# Substitutions in a nanobody against bacterial thymidine kinase

The target is a bacterial thymidine kinase: MAKLYFRHGTVGSAKTLNLLAVAHNYERQGKKIVVIKPGFDDRYGEKDVASRAGLTREAHMVIGDGGRIEIEDFEGVHCVLVDEVQFFHPQHIDQLRDVVDQKRVPVICYGLRSDFRTRLFPGSRRLLELADSIEEVKTTCHQCNSKAIFNLKSIGGVAYLDGPSQQVGGDESFQPVCSVHFTEQLSLESYEELGGRSGTSDSQREQDMELA

The starting nanobody, numbered sequentially along its chain, is: EVQLVESGGGLVQPGGSLRLSCAASGRTFDLLNMAWYRQAPGKGRELVAGINTSGSTKYADSVKGRFTISRDNAKNTLYLQMNSLRPEDTAVYYCAAAPRLIGQDGPPFFIRPAYWGQGTLVTVSS

The two are predicted to dock like this:
């Protein structure tokens, strides 16, 4: 029976390597796979979709904002691999569920579970509601040997809780951390760097916290 | 992984015709938008023609009406028929493939190609 899978991990986990291994195994058997990635709509028009940090590399389909995943596109396909799934809208996840159910094709979705504020991404939340199988692709904390579960955002070596979750090409970096080291870095930075900032109280971003 | 191999380049006189072929490996040709680019000496690569998965085409103004792009999904092959060739068409011609972009309408939208061939030289000279 075909299943919908969600394989999540922090930044630096082997999610992409796992995806490529699955693709390789299917192709070695003469089977057809399709790799899907989200495309960010940024009003650059047709020529600028790929400027979103090469989101299209190694993909067969890129789903733009307002795009629809149609079951007819997967005739003769043995497996669908979805990368960066956290950036899909919930309706795209519903459409992937339809591919599994109606075409009997396994769909394996890879991505982050939660953003740097420890809130679920919309696509990841919908997958936790709908997937048949949920797996963690584990990695260790950047600062110790415990399992990493959160992504710590930093700019110039300073940890922050505000700003966008899907920045590409900036000075920002993300590091996988355990809960202890996530908390400790925020304590250090709130005194010196986030004084008076209310970005974490933004009500537009509280929807993810209701599920935690 | 898609590998692309061009053939059919050569020397041709002005006003002549040439047909380029690009053989694609693997089972994913039918999922990709395909294009021909060219690069003249000392210049950057420029789009010559593109064809999406549904057969819709786009041409550079400089070749419109003279060149015809086509694809045969059963043979995993992309073609470029070049008629009424001019000396300024002299270039290395590259086969390229890009992911299909879902959620856009109209002629093929070519995001940056992910796969490139090695190129085939076309020289138009008397």
């Amino acid at each position: 029976m075909a299943k919908l899978y969600f394989r999540h991990g922090t930044v630096g986990s082997a999610k992409t390597l796992n995806l490529l291994a699955v693709a390789h195994n299917y192709e070695r058997q003469g089977k057809k796979i399709v790799v899907i990635k989200p495309g960010f709509d940024d009003r650059y028009g047709e020529k600028d979709v790929a400027s979103r940090a090469g989101l299209t590399r190694e993909a067969h389909m890129v789903i733009g904002d307002g795009g629809r995943i149609e079951i007819e596109d997967f005739e003769g396909v043995h497996c669908v691999l979805v990368d960066e799934v956290q950036f899909f809208h919930p309706q795209h996840i519903d459409q992937l569920r339809d591919v599994v159910d109606q075409k009997r094709v396994p769909v394996i979705c890879y991505g982050l579970r939660s953003d740097f504020r420890t809130r679920l991404f919309p696509g990841s939340r919908r997958l936790l509601e709908l997937a048949d199988s949920i797996e963690e692709v584990k990695t260790t904390c950047h600062q110790c040997n415990s399992k990493a579960i959160f992504n710590l955002k930093s700019i110039g070596g300073v940890a922050y809780l505000d700003g966008p979750s899907q920045q590409v090409g900036g000075d920002e970096s993300f590091q996988p951390v355990c809960s202890v080291h996530f908390t400790e870095q925020l304590s250090l930075e709130s005194y010196e760097e986030l004084g008076g900032r209310s970005g974490t109280s933004d009500s537009q971003r509280e929807q993810d916290m209701e599920l935690a | 992984e898609v590998q692309l191999v061009e053939s059919g380049g050569g020397l041709v006189q002005p006003g002549g015709s040439l047909r380029l072929s690009c053989a694609a490996s693997g089972r994913t040709f039918d999922l990709l938008n395909m294009a021909w680019y060219r690069q003249a000496p000392g210049k950057g690569r420029e789009l010559v023609a593109g064809i999406n998965t549904s057969g819709s085409t786009k041409y550079a103004d400089s070749v419109k009406g003279r060149f015809t792009i086509s694809r045969d999904n059963a043979k995993n092959t992309l073609y470029l028929q070049m008629n009424s060739l001019r000396p300024e068409d002299t270039a290395v011609y590259y086969c390229a493939a890009a992911p299909r972009l879902i959620g856009q309408d109209g002629p093929p939208f070519f995001i940056r190609p992910a796969y490139w061939g090695q190129g085939t030289l076309v020289t138009v000279s008397s």

All structures and outcomes here come from computer predictions, not from laboratory measurements.

## Glycine 106 to asparagine

Problem: The binder's Gly106, in the CDR3 loop, has no stable target contact. Does binding survive its change to asparagine intact?

Solution: Yes, predicted binding is about the same. Asn106 finds no partner either, although the binder shifts and its Leu31 leaves target Lys32. The starting design stays.

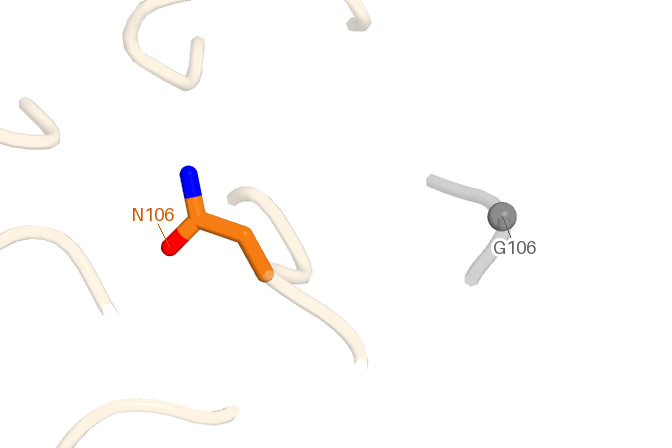
Glycine 106 to asparagine, with the old binder overlaid on the new pose, the old side chain gray, the new orange, and no target residue (otherwise blue) in range. These views use one predicted model apiece and draw its polar contacts as dashes; the description keeps to bonds found in a majority of the models.

## Aspartate 30 to tyrosine and leucine 31 to tyrosine

Problem: In CDR1, Asp30 forms a salt bridge with target Lys32, and Leu31 rests against target Lys32, Val34 and His60. Is the double tyrosine variant predicted to be the better binder?

Solution: No, it is predicted to be far worse, with no reliable binding pose. Lost charge pairing or crowding by the rings could be responsible.

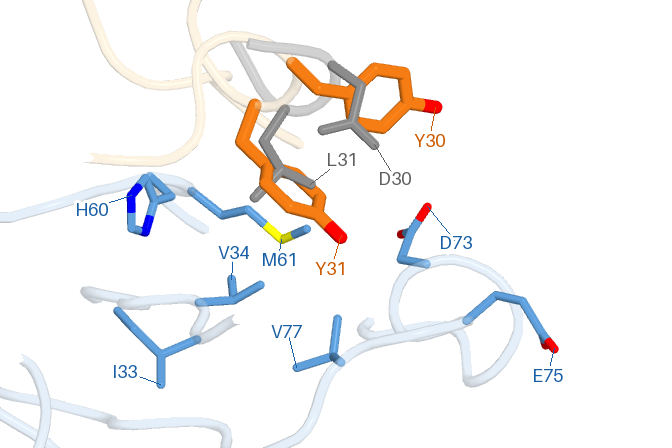
Aspartate 30 and leucine 31 to tyrosine, near target Val34, His60 and Asp73.

## Aspartate 105 to asparagine

Problem: Asp105 in CDR3 makes no lasting target contact. What does substituting asparagine do to affinity?

Solution: Nothing meaningful; predicted affinity holds steady, and the substitution is not kept. Asn105 grazes target Asp42. Binder Tyr115 gains packing and a hydrogen bond at target Arg57, while binder Leu31 loses target Val34, changes that may offset each other.

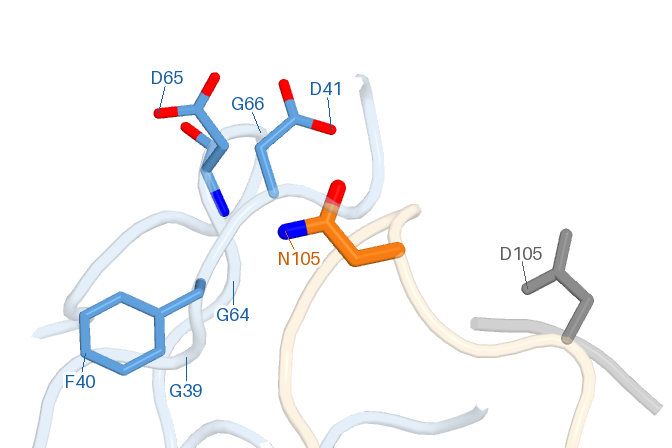
Aspartate 105 to asparagine, with the old binder overlaid on the new pose, near target Phe40, Asp41 and Asp65.

## Aspartate 30 to serine and leucine 101 to isoleucine

Problem: Binder Asp30 pairs with target Lys32, and Leu101 in CDR3 lies against target Val62. Do serine at 30 and isoleucine at 101 damage binding?

Solution: They do; modelled binding suffers badly, and the binder cannot be placed with confidence. Serine lacks the charge for a salt bridge, and isoleucine branches closer to the backbone than leucine. Either could be the cause.

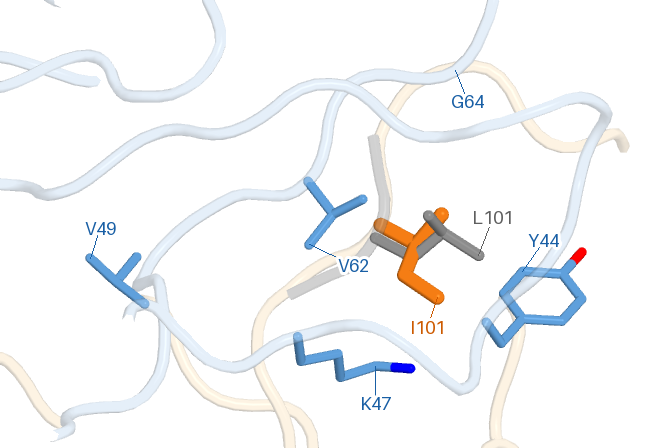
Leucine 101 to isoleucine, near target Tyr44, Val49 and Val62.

## Leucine 32 to phenylalanine and glycine 106 to asparagine

Problem: Leu32 in CDR1 touches target His60, while binder Gly106 has no regular partner. Is binding tighter or looser with phenylalanine at 32 and asparagine at 106?

Solution: Tighter, by prediction, and both substitutions enter the best design so far. Phe32 still touches target His60, and Asn106 remains free. Since Asn106 alone changes little, phenylalanine probably supplies the gain, perhaps because its flat ring fits well against histidine.

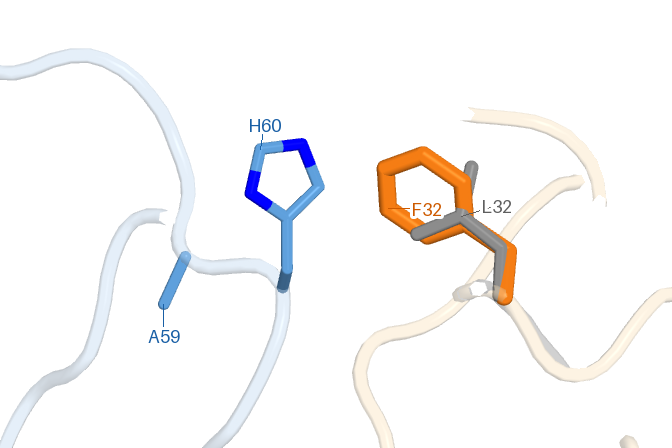
Leucine 32 to phenylalanine, beside target Ala59 and His60.

## Proline 99 to leucine

Problem: Pro99 in CDR3 nestles against target Ala59, His60 and Val62. Does binding survive a leucine here intact?

Solution: No, predicted binding weakens sharply, leaving no dependable pose. Proline restricts the backbone and may help align the next residues with the target's strand. Leucine is both more flexible and bulkier.

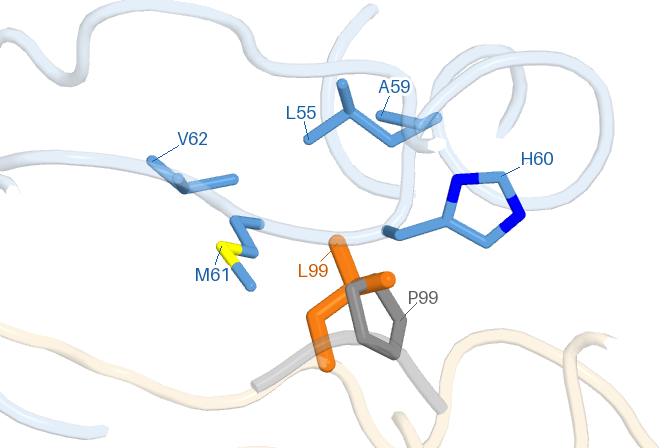
Proline 99 to leucine, near target Ala59, His60 and Val62.

## Leucine 31 to asparagine

Problem: In the best design so far, Leu31 contacts target Lys32 and His60. Is the asparagine variant predicted to bind better?

Solution: No, it is predicted to bind far worse, and its placement is uncertain. This spot probably needs a nonpolar side chain against the histidine ring and the lysine's hydrocarbon stem, a role that a short polar amide fills poorly.

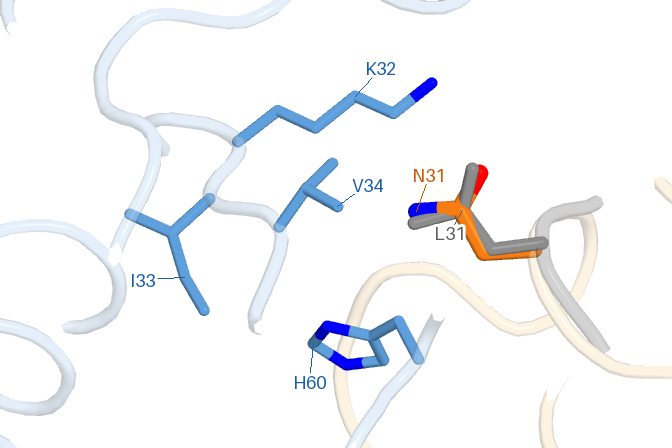
Leucine 31 to asparagine, near target Lys32, Val34 and His60.

## Phenylalanine 32 to leucine and arginine 100 to methionine

Problem: Binder Phe32 touches target His60. Arg100 in CDR3 makes backbone hydrogen bonds with target His60 and Val62, plus a salt bridge with target Asp73. What do leucine at 32 and methionine at 100 do to affinity?

Solution: They greatly lower predicted affinity, and no convincing pose emerges. Restoring leucine presumably gives back the earlier gain. The size of the drop suggests a further cost from methionine, which has no charge to pair with the target's aspartate.

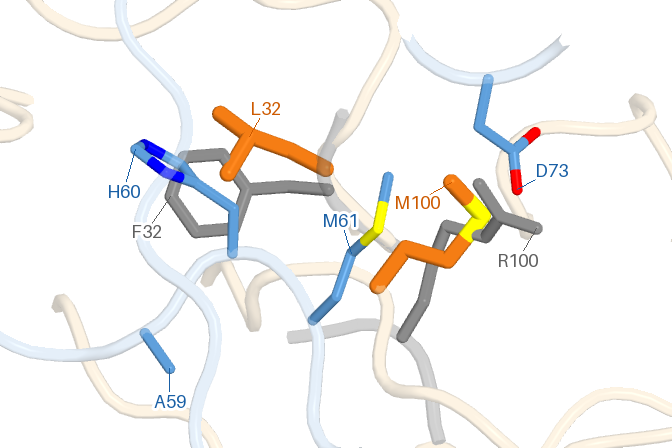
Phenylalanine 32 to leucine and arginine 100 to methionine, overlaid on the earlier pose near target His60 and Asp73.

## Arginine 27 to alanine

Problem: Arg27 in CDR1 hydrogen-bonds to the backbone of target Gly30. Does substituting alanine damage binding?

Solution: It does; predicted binding suffers. Ala27 makes no consistent contact, probably because its methyl group has neither arginine's reach nor its hydrogen-bond donors.

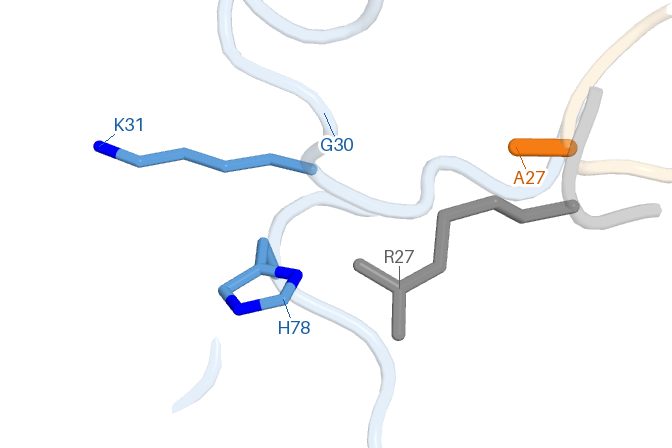
Arginine 27 to alanine, near target Gly30, Lys31 and His78.

## Alanine 114 to lysine

Problem: Ala114 in CDR3 sits against target Glu58. Is binding tighter or looser with lysine here?

Solution: Much looser, in the prediction. The pose moves, and Lys114 lies near the target's positive Arg57 instead of pairing with the glutamate. Repulsion and added bulk may both contribute.

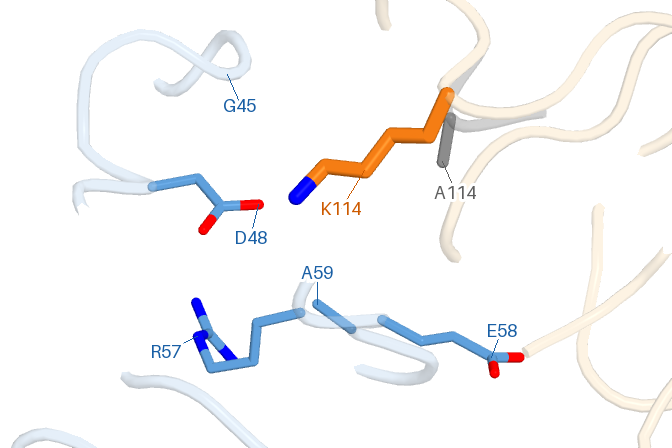
Alanine 114 to lysine, near target Asp48, Arg57 and Glu58.

## Arginine 27 to tyrosine and threonine 28 to leucine

Problem: In CDR1, Arg27 hydrogen-bonds to target Gly30, and Thr28 touches target His60. Does binding survive tyrosine at 27 and leucine at 28 intact?

Solution: No, computed binding weakens greatly, with no trustworthy pose. Losing arginine's hydrogen bond or crowding the target's histidine could explain this, but the two effects cannot be separated.

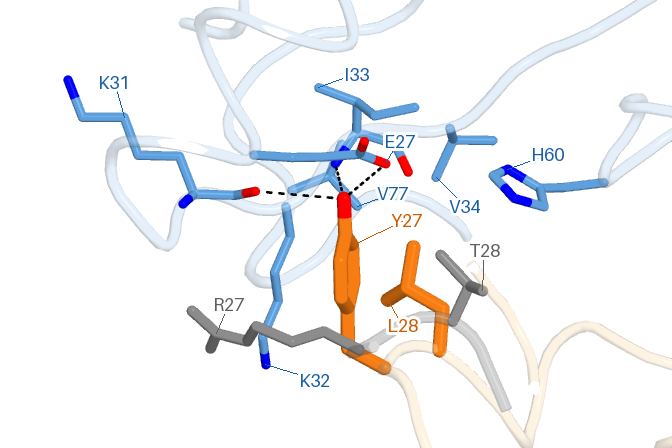
Arginine 27 to tyrosine and threonine 28 to leucine, near target Lys31, Lys32 and His60.

## Alanine 98 to leucine

Problem: Ala98 in CDR3 has no persistent target contact. Is the leucine variant predicted to be the better binder?

Solution: Yes, it is predicted better and becomes the best design so far. Leu98 has no steady contact either, but the pose shifts: binder Arg27 gains target Lys32, and binder Pro99 leaves target His60. Leucine may help indirectly by shaping the loop.

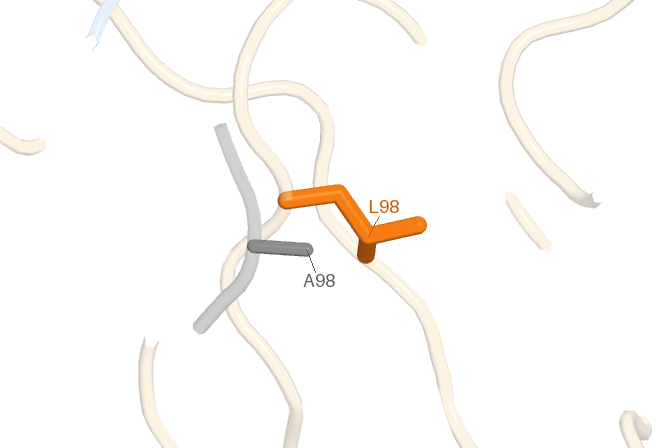
Alanine 98 to leucine, with no target residue near enough to draw.

## Threonine 28 to asparagine and proline 99 to alanine

Problem: Binder Thr28 touches target His60, and binder Pro99 now rests on target Ala59. What do asparagine at 28 and alanine at 99 do to affinity?

Solution: They lower predicted affinity steeply, even though Asn28 hydrogen-bonds to target His60 and the Ile33 backbone, and Ala99 touches target Ala59 and His60. Elsewhere, binder Arg27, Ile102 and Tyr115 lose their packing against target Lys32, Met61 and Glu58, respectively. Removing proline may loosen the loop, though neither substitution is tested alone.

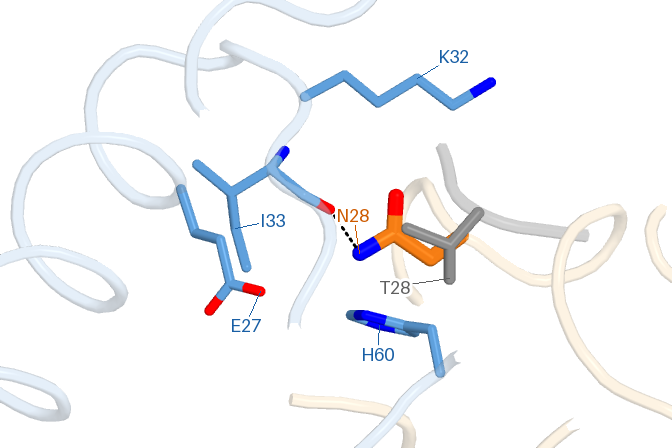
Threonine 28 to asparagine, near target Lys32, Ile33 and His60.

## Alanine 114 to isoleucine

Problem: Binder Ala114 still contacts target Glu58. Does substituting isoleucine damage binding?

Solution: It does; modelled binding suffers heavily. Ile114 meets target Thr56, Arg57 and Ala59 instead. Binder Pro99 gains target Val62, while binder Arg27 loses target Lys32. Isoleucine is uncharged, so bulk seems enough to disturb this position.

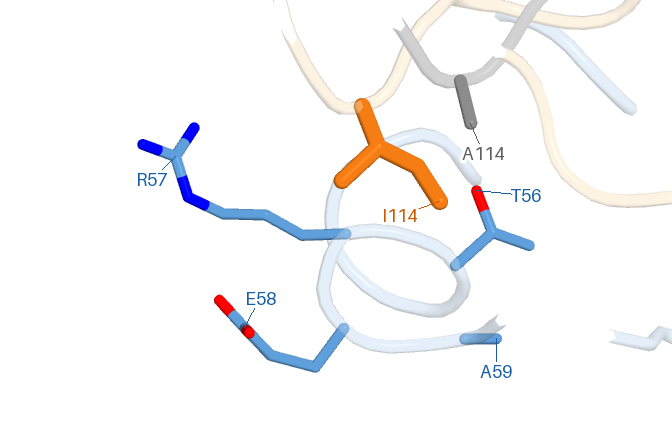
Alanine 114 to isoleucine, beside target Thr56, Arg57, Glu58 and Ala59.

## Isoleucine 102 to aspartate and arginine 112 to leucine

Problem: In CDR3, Ile102 lies against target Met61 and Ile63 and makes backbone hydrogen bonds with target Val62 and Gly64. Binder Arg112 has no stable contact. Is binding tighter or looser with aspartate at 102 and leucine at 112?

Solution: Far looser, by prediction, and the pose becomes uncertain. Placing a charge against nonpolar side chains is a plausible cause, although the change at 112 may also matter.

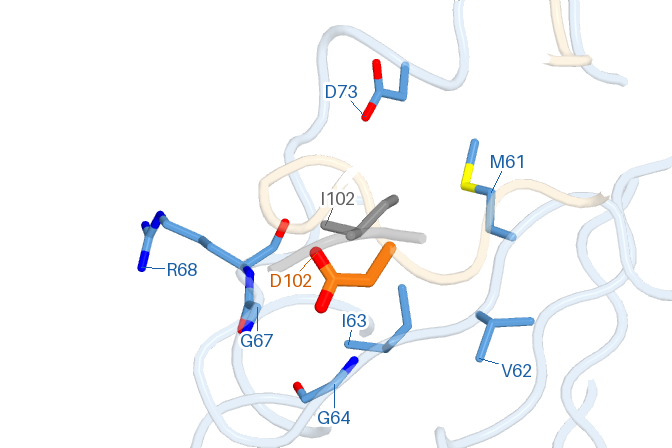
Isoleucine 102 to aspartate, overlaid on the earlier pose near target Met61, Ile63 and Asp73.

## Glycine 103 to aspartate

Problem: Gly103 in CDR3 only brushes target Gly66 and Gly67. Does binding survive an aspartate here intact?

Solution: Yes, predicted binding is essentially unchanged, and the best design so far keeps glycine. Asp103 touches target Gly64 and hydrogen-bonds to the backbone of target Gly66 and Gly67, while binder Gln104 also reaches Gly66. The cost of stripping water from aspartate may cancel these gains.

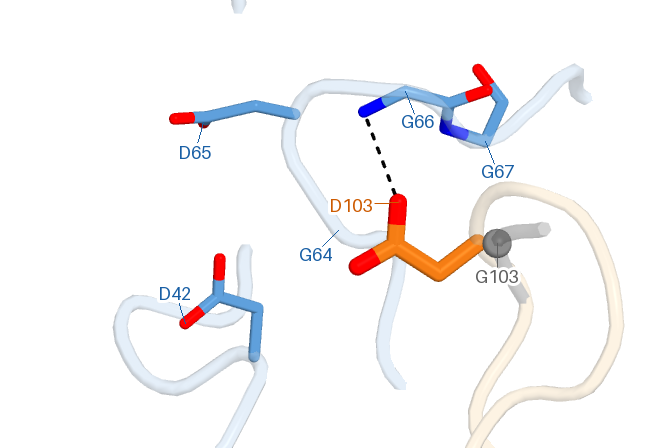
Glycine 103 to aspartate, beside target Gly64, Gly66 and Gly67.

## Aspartate 105 to asparagine, in a different background

Problem: Binder Asp105 still lacks a steady contact in a design that now carries Phe32, Leu98 and Asn106. Is the asparagine variant predicted to be the better binder here?

Solution: Yes, it is predicted better and is carried forward. Asn105 has no lasting partner, so contacts do not explain the gain. The same substitution is neutral in the starting design, which suggests that its effect depends on the other substitutions.

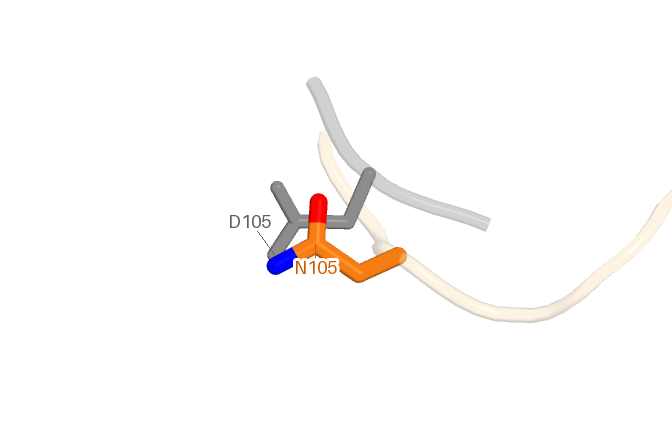
Aspartate 105 to asparagine, with no target residue in drawing range.

## Alanine 114 to tyrosine

Problem: Binder Ala114 lies against target Glu58. What does substituting tyrosine do to affinity?

Solution: It lowers predicted affinity sharply. Tyr114 settles on target Ala59, binder Pro99 trades that residue for target Val62, and binder Gln104 hydrogen-bonds to the Val62 backbone. As with lysine and isoleucine, a larger side chain appears to disrupt the fit.

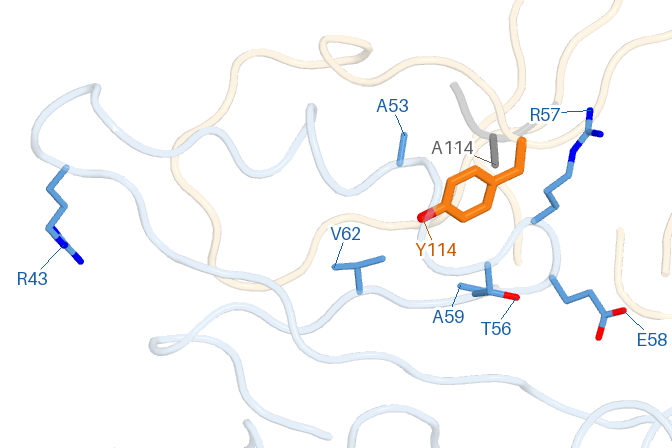
Alanine 114 to tyrosine, near target Arg57, Glu58, Ala59 and Val62.

## The resulting design

The best design overall carries leucine 32 to phenylalanine, alanine 98 to leucine, aspartate 105 to asparagine and glycine 106 to asparagine. It has a confidently modelled interface and is predicted to bind far better than the starting design.

Its sequence is: EVQLVESGGGLVQPGGSLRLSCAASGRTFDLFNMAWYRQAPGKGRELVAGINTSGSTKYADSVKGRFTISRDNAKNTLYLQMNSLRPEDTAVYYCAALPRLIGQNNPPFFIRPAYWGQGTLVTVSS

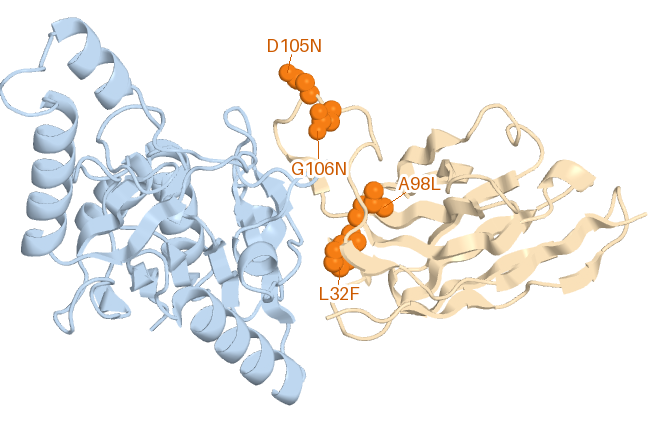
The whole final complex, with the target pale blue, the binder pale orange and the substituted side chains as orange spheres.

## What this target wants from a binder

The predictions favor a CDR3 that pairs backbone to backbone with the target from His60 to Gly64. Along it, the binder presents a rigid Pro99 to target Ala59, a positive Arg100 to Asp73, a nonpolar Leu101 to Val62, and a nonpolar Ile102 to Met61 and Ile63.

In CDR1, they favor a long hydrogen-bond donor at 27 for target Gly30, a negative charge at 30 for target Lys32, and a small Thr28, nonpolar Leu31 and aromatic Phe32 around target His60. The preferences at binder positions 28, 30 and 100 to 102 are less certain because they rest on paired substitutions. Away from direct contact, Leu98 helps, as does Asn105 once the other substitutions are present.

The predictions argue against replacing the binder's Pro99, putting a short polar residue at 31, or enlarging Ala114. They favor preserving this fit over simply adding contacts, since new hydrogen bonds can accompany unchanged or much weaker predicted binding.